The target was an EthD family reductase from Pseudonocardia, or possibly one domain of it. The site lay toward its C-terminal end, where a helical stretch leads through a loop into a strand.

Target sequence: MYLLTATYAHPDDPERFLAHFRDVHSPIVRRFPGLRHLSWSRCETADGTPPPDHLIARVGFADRESALAALASPAGKEAVDDLALFAGAGVRIDLGEEVVEL

The binder was a nanobody, numbered sequentially along its chain rather than by an antibody scheme, with binding loops CDR1, CDR2 and CDR3.

Starting sequence: QVQLVESGGSLVQPGGSLRLSCAASGRTSSILSMGWFRQAPGKEREFVAAIYLLTGSTNYADSAKGRFTLSRDNTKNTVYLQMNSLKPDDTAVYYCAAATKPAPLDREENYDYWGQGTQVTVSS

Structure prediction before any mutation:
């Protein structure tokens, strides 16, 4: 699978962030053409101290071409525009092939 | 850090066309969007156009819509502003800018890096 990974910085209002992410942003991503996988996790540390980032989302496609086509689609453009409404603290987006070892 | 280098500013007659280029170098992987602003003598700097580099989604100021086209070449980390049907009111220094965080693209305070500017003059 080919993954787009979004790593979100800590927002000023974590509850508002999660509500918007879950109720608005995630539904936009669910409309991506060629979407194979969508998951996210709230970040933690092994010792319970604050993690460096807030939330990591994973968006999966069959290949690089499918991922880029989804980003160029109307839903992809909606998703990027939506980032300004809840992710103003920052987001890092990484692209790469997932190598599955299990 | 990021460096932005504009080129293509020139003197043109009304109705003419120009293509501005902005090449980014340095830590370009941190850039989410790039845009163009302009400042005419005696005026505040104003938004012209911007693009999200990942998706190619564009936003235009009302004064640019229908006449200006913003495009990108991600293989060269370069954006282009094609300006057609130029008017004397388009005379300004044009600045390239780059943003590293999600925010409204039409606000200059949301851009972290700025070029030196290129002069565009439209006169008969």
């Amino acid at each position: 699978m080919y993954l787009l990974t979004a790593t979100y910085a800590h927002p000023d209002d974590p509850e508002r962030f999660l509500a918007h992410f879950r109720d608005v942003h995630s539904p936009i991503v669910r409309r991506f053409p060629g979407l194979r996988h969508l998951s996210w996790s709230r970040c933690e540390t092994a010792d319970g101290t604050p993690p460096p980032d807030h939330l990591i989302a994973r968006v999966g496609f069959a290949d690089r071409e499918s991922a880029l086509a989804a980003l160029a689609s109307p839903a992809g453009k909606e998703a990027v525009d939506d980032l300004a409404l809840f992710a103003g603290a920052g987001v890092r987006i990484d692209l790469g092939e997932e190598v599955v070892e299990l | 850090q990021v460096q932005l280098v504009e080129s293509g500013g020139s003197l043109v007659q009304p109705g003419g066309s120009l293509r501005l280029s902005c090449a980014a170098s340095g830590r370009t992987s941190s850039i989410l969007s790039m845009g163009w602003f302009r400042q005419a003598p005696g005026k505040e700097r104003e938004f012209v156009a911007a693009i999200y580099l990942l998706t190619g989604s564009t936003n235009y100021a009302d004064s640019a819509k229908g006449r200006f086209t913003l495009s990108r070449d991600n293989t060269k980390n370069t954006v282009y502003l094609q300006m057609n049907s130029l008017k004397p009111d388009d005379t300004a220094v044009y600045y390239c800018a780059a943003a590293t965080k999600p925010a409204p693209l039409d606000r200059e305070e949301n851009y972290d890096y700025w070029g030196q500017g290129t002069q565009v003059t439209v006169s008969s």

All structures and effects on binding were predicted by computer, and none was measured. Each mutant was built from, and compared with, the best design so far, called the template. Replacements refer to the binder, and the residues they touch belong to the target.

The first replacement was Ser57Arg, in CDR2. The starting design could not be placed reliably on the target, so the serine had no known partners. Given Ser57Arg, the mutant was expected to fall short of the template in binding. Its position was also uncertain, leaving no contacts to explain the decline.

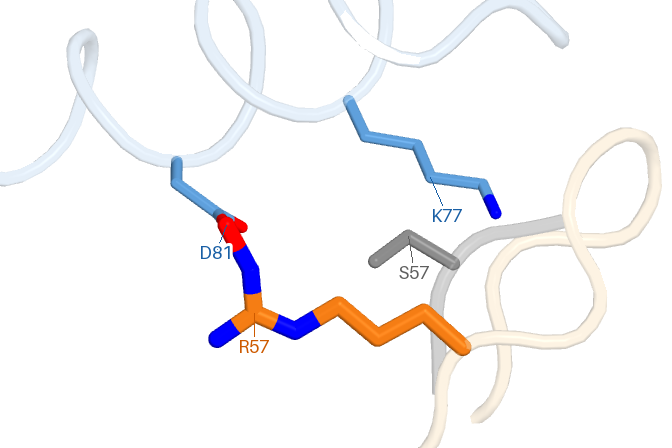
Ser57Arg near target Lys77 and Asp81, with the old side chain in gray, the new one in orange and target residues in blue. Throughout, dashed lines are the polar contacts of just the one model drawn; only those that persist from model to model count as bonds in the text.

Leu32Phe changed a CDR1 leucine whose partners were likewise unknown. The model expected improved binding, and this mutant became the template. The complex now had a well-defined arrangement, with Phe32 resting against Val80 and Leu83. The broad aromatic ring probably covered these hydrophobic helix residues more fully than leucine could.

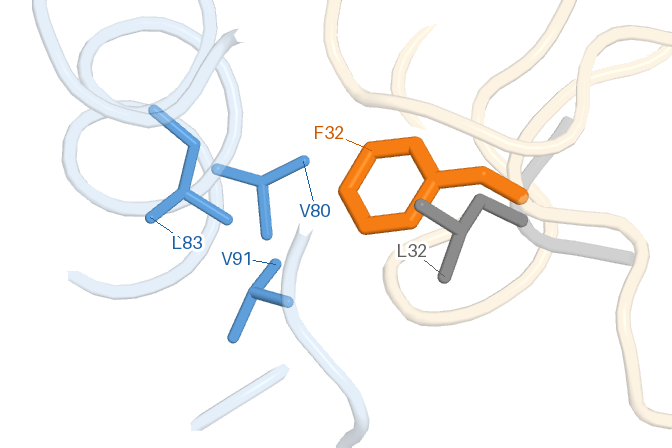
Leu32Phe with target Val80, Leu83 and Val91.

Pro102Gly removed a CDR3 proline that lay against Leu83, Ala87 and Val91. Predicted binding was greatly weakened relative to the template, and the mutant had no dependable placement. Glycine offers no side chain to these nonpolar residues and frees a backbone that proline restrains, so both contact and loop shape may have suffered.

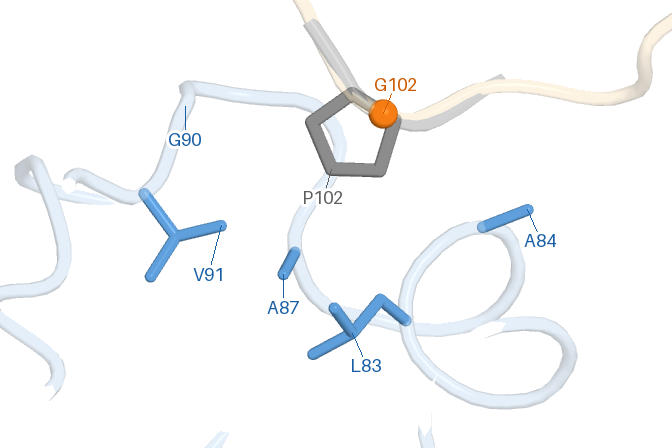
Pro102Gly, laid onto the template's pose, with target Leu83, Ala87 and Val91.

Lys101Ile altered the adjacent CDR3 residue, which touched Ala89 in the target's loop. The computed verdict was a severely impaired binder, with no trustworthy docking position. The lysine's modest contact did not explain so large an effect, although a nonpolar, β-branched residue might have suited this loop position poorly.

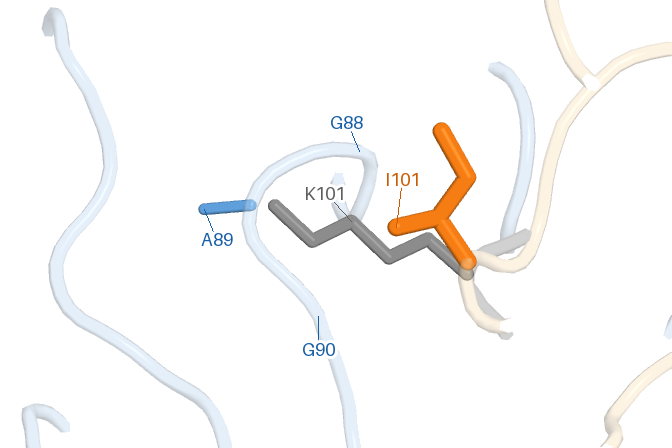
Lys101Ile, laid onto the template's pose, with target Gly88, Ala89 and Gly90.

The next mutant combined Leu54Gln and Pro102Arg. Leu54, in CDR2, contacted Leu71 and Ile93, while Pro102 met Leu83, Ala87 and Val91. Given this pair, the mutant was expected to fall far short of the template in binding. The model could not settle on a complex. Both replacements brought polar groups to hydrophobic surfaces, a plausible cost, but their effects could not be separated.

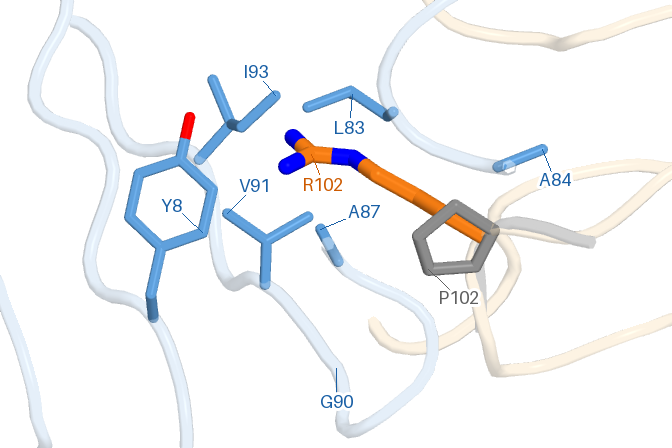
Pro102Arg, laid onto the template's pose, with target residues including Leu83, Ala87 and Val91.

Ser57Lys changed a serine that, in this template, lay against Lys77. The model expected sharply diminished binding and gave no reliable arrangement. Repulsion between the lysines was conceivable, but without a defined complex it could not be taken as a general objection to positive charge here.

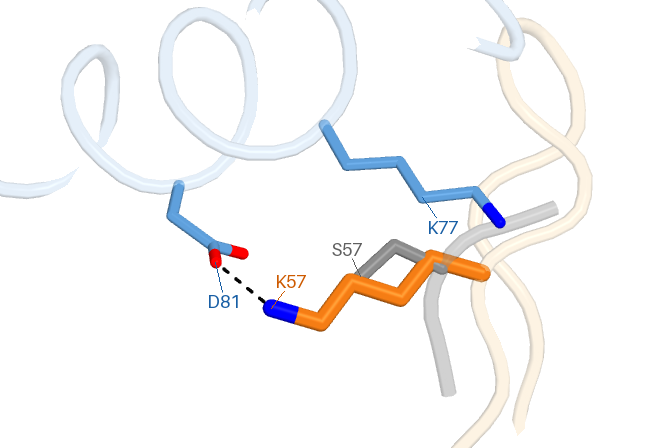
Ser57Lys with target Lys77 and Asp81.

Phe32Tyr and Leu54Val were introduced together, where Phe32 covered Val80 and Leu83 and Leu54 reached Leu71 and Ile93. Binding was predicted to be much weaker than the template's, and the nanobody's position became uncertain. Tyrosine may have pushed a hydroxyl into nonpolar surroundings, or valine may have been too short, but neither was tested alone.

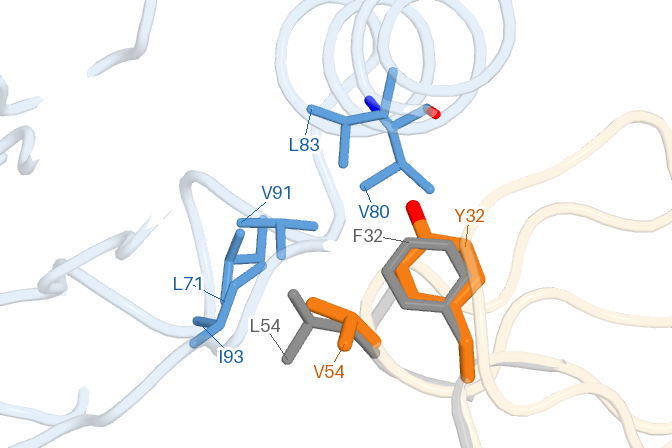
Phe32Tyr and Leu54Val, laid onto the template's pose, with target Leu71, Val80, Leu83, Val91 and Ile93.

Thr55Ser took a methyl group from a CDR2 residue that touched Leu71 and Val80. The model judged this a greatly improved binder, and it became the template, retaining Phe32. Ser55 lay against Lys77 and Val80, while Leu54 gained contact with Val80 and Ser57 formed a hydrogen bond to Asp81. The smaller side chain apparently let the whole loop settle more snugly against the helix.

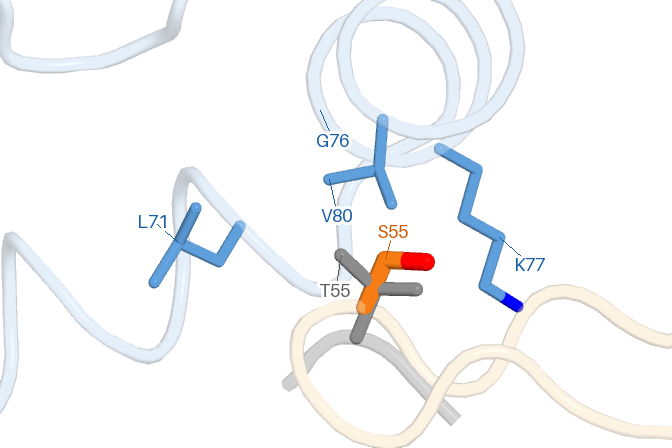
Thr55Ser with target Leu71, Gly76, Lys77 and Val80.

Another CDR2 mutant paired Tyr52Arg with Ser57Arg. Tyr52 rested on Val80 and Asp81, and Ser57 touched Lys77 and hydrogen-bonded to Asp81. Given both replacements, the mutant was expected to surpass the template in binding, and both were carried forward. Each arginine kept its predecessor's neighbors and formed a salt bridge with Asp81. Pairing with this acidic residue probably supplied the gain, though neither replacement could be credited alone. Ser57Arg had been unfavorable in the starting design, which suggested that its value depended on the surrounding residues.

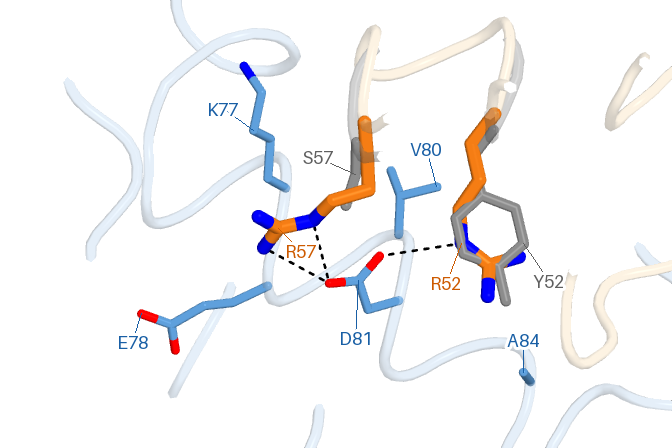
Tyr52Arg and Ser57Arg with target residues including Lys77, Val80 and Asp81.

Ser55Ile changed a serine that now made a backbone hydrogen bond to Lys77, besides touching Lys77 and Val80. The model expected greatly diminished binding and could not position the mutant with confidence. Although isoleucine might seem a good partner for Val80, its branched bulk probably prevented the loop's close approach.

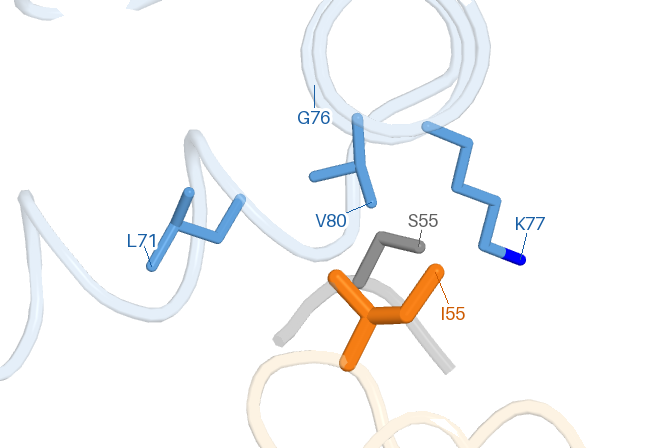
Ser55Ile with target Leu71, Gly76, Lys77 and Val80.

Arg52Phe replaced the arginine that lay along Val80 and Asp81 and paired with the latter's charge. Predicted binding was far weaker than the template's, with no credible placement. Phenylalanine can neither form a salt bridge nor, unlike the earlier tyrosine, donate a hydrogen bond. A purely nonpolar ring was probably a poor neighbor for Asp81.

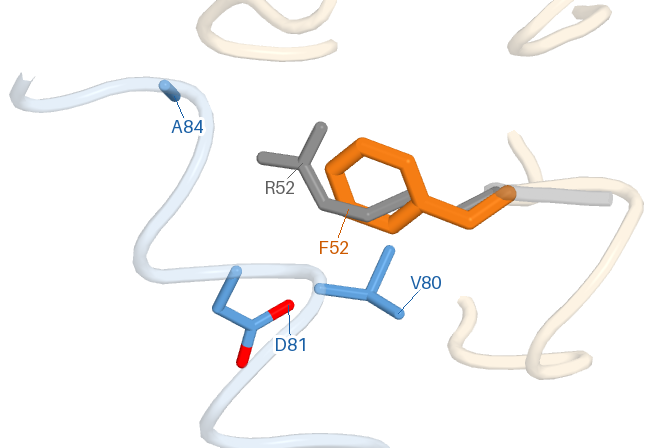
Arg52Phe, laid onto the template's pose, with target Val80, Asp81 and Ala84.

Pro102Met put a long, flexible side chain in place of the proline touching Leu83, Ala87 and Val91. The computed verdict was a strongly impaired binder, whose location on the target was unresolved. Since methionine is also nonpolar, hydrophobic character alone seemed insufficient here.

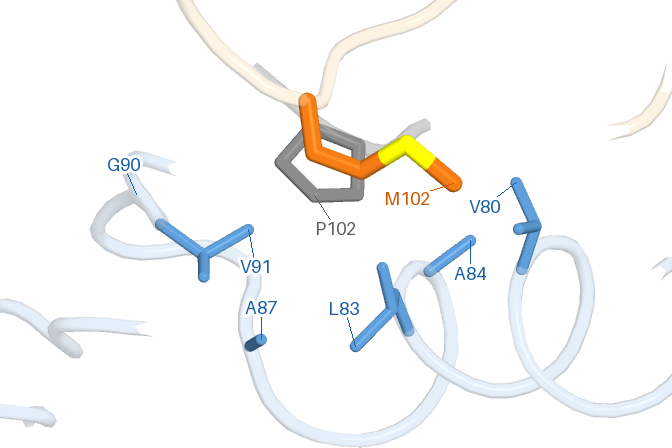
Pro102Met with target residues including Leu83, Ala87 and Val91.

Gly56Ile added a side chain to a CDR2 residue that only grazed Lys77. Given this replacement, the mutant was expected to bind far less well than the template. Ile56 still made only glancing contact with Lys77, and Arg52 no longer nestled against Asp81. Glycine allows backbone angles that isoleucine disfavors, so the cost may have arisen from a distorted loop.

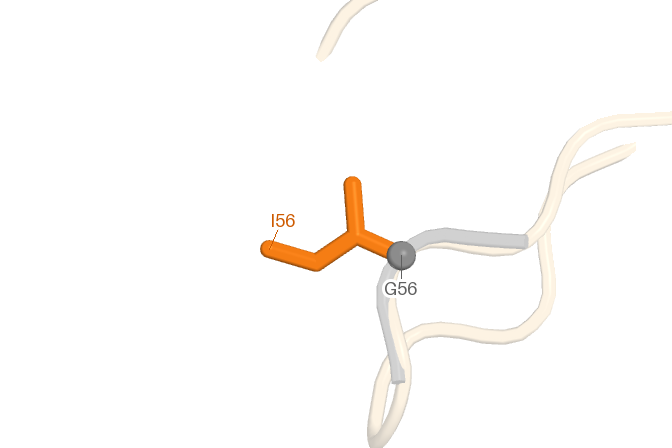
Gly56Ile, with no target residue close enough to be drawn.

Pro102Val offered Leu83, Ala87 and Val91 a side chain close to proline in size. The model expected much diminished binding and found no convincing complex. With glycine, methionine and valine each unfavorable alone, the likeliest inference was that proline's ring both fitted this surface and held CDR3 in shape.

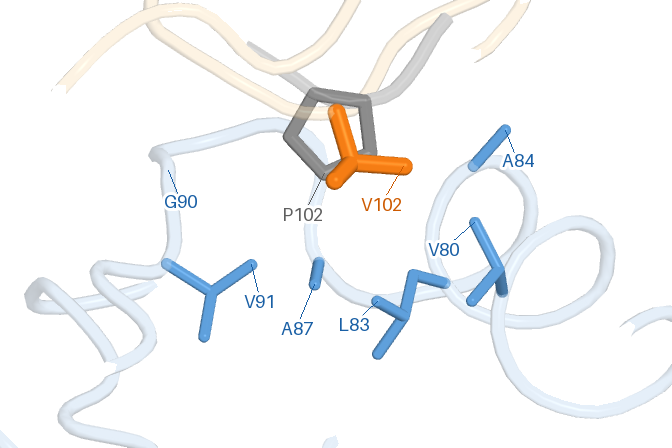
Pro102Val with target residues including Leu83, Ala87 and Val91.

Ser55Thr restored the original threonine where serine touched Lys77 and Val80 and hydrogen-bonded to Lys77 through the backbone. Predicted binding was greatly weakened relative to the template. Thr55 contacted Leu71, Lys77 and Val80, but the hydrogen bond was gone. Arg52 also lost its close packing with Val80 and Asp81, and Leu54 lost Val80. The extra methyl group seemed to gain a local contact by displacing the rest of the loop.

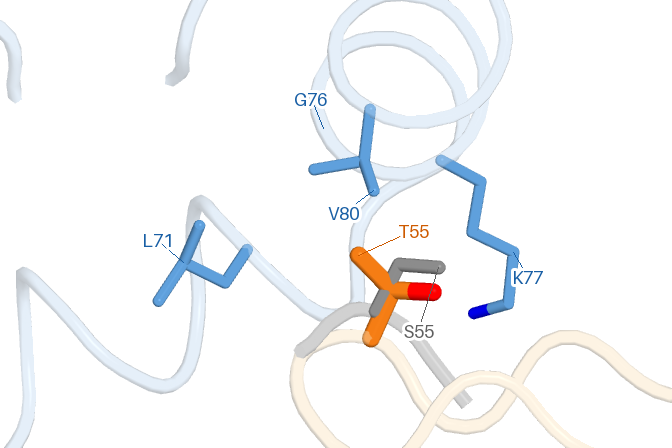
Ser55Thr with target Leu71, Gly76, Lys77 and Val80.

Pro104Val changed a CDR3 proline that just brushed Ala84. The model rated the mutant a roughly equivalent binder, and the template was kept. Val104 touched Ala84 just as lightly, suggesting that this position lay at the margin of the interface.

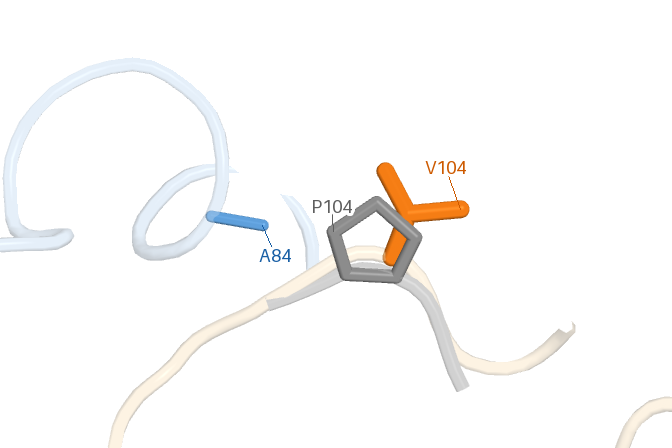
Pro104Val with target Ala84.

The best design overall carried Leu32Phe, Tyr52Arg, Thr55Ser and Ser57Arg. It was predicted to bind far better than the starting nanobody, through a confidently modelled interface.

Final sequence: QVQLVESGGSLVQPGGSLRLSCAASGRTSSIFSMGWFRQAPGKEREFVAAIRLLSGRTNYADSAKGRFTLSRDNTKNTVYLQMNSLKPDDTAVYYCAAATKPAPLDREENYDYWGQGTQVTVSS

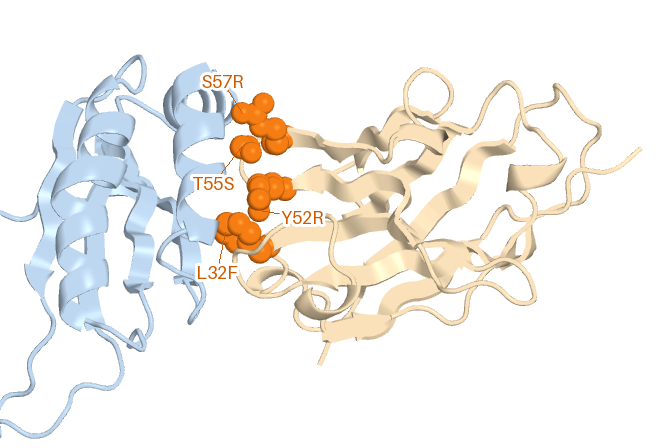
The final complex, with the target in pale blue, the binder in pale orange and side chains differing from the start as orange spheres.

Against this target, the predictions favored nonpolar cover for a hydrophobic surface, with charge pairing beside it. Binder Phe32 supplied an aromatic ring to target Val80 and Leu83, Leu54 supplied an aliphatic chain to Leu71, Val80 and Ile93, and Pro102 set a rigid ring against Leu83, Ala87 and Val91. Target Asp81 was best served by binder Arg52 and Arg57 together, in a loop with a small serine at 55 and glycine at 56. Lysine was preferred to isoleucine at binder position 101, beside target Ala89, whereas position 104 accepted proline or valine.

The predictions argued against branched side chains at 55 or 56, a purely nonpolar ring at 52, and giving up Pro102. A lone basic replacement at 57 was disfavored in the earlier templates, and so, on the less direct evidence of double mutants, were polar groups on the hydrophobic surface. Added hydrophobic bulk was favored only at position 32, where it had a matching surface to cover.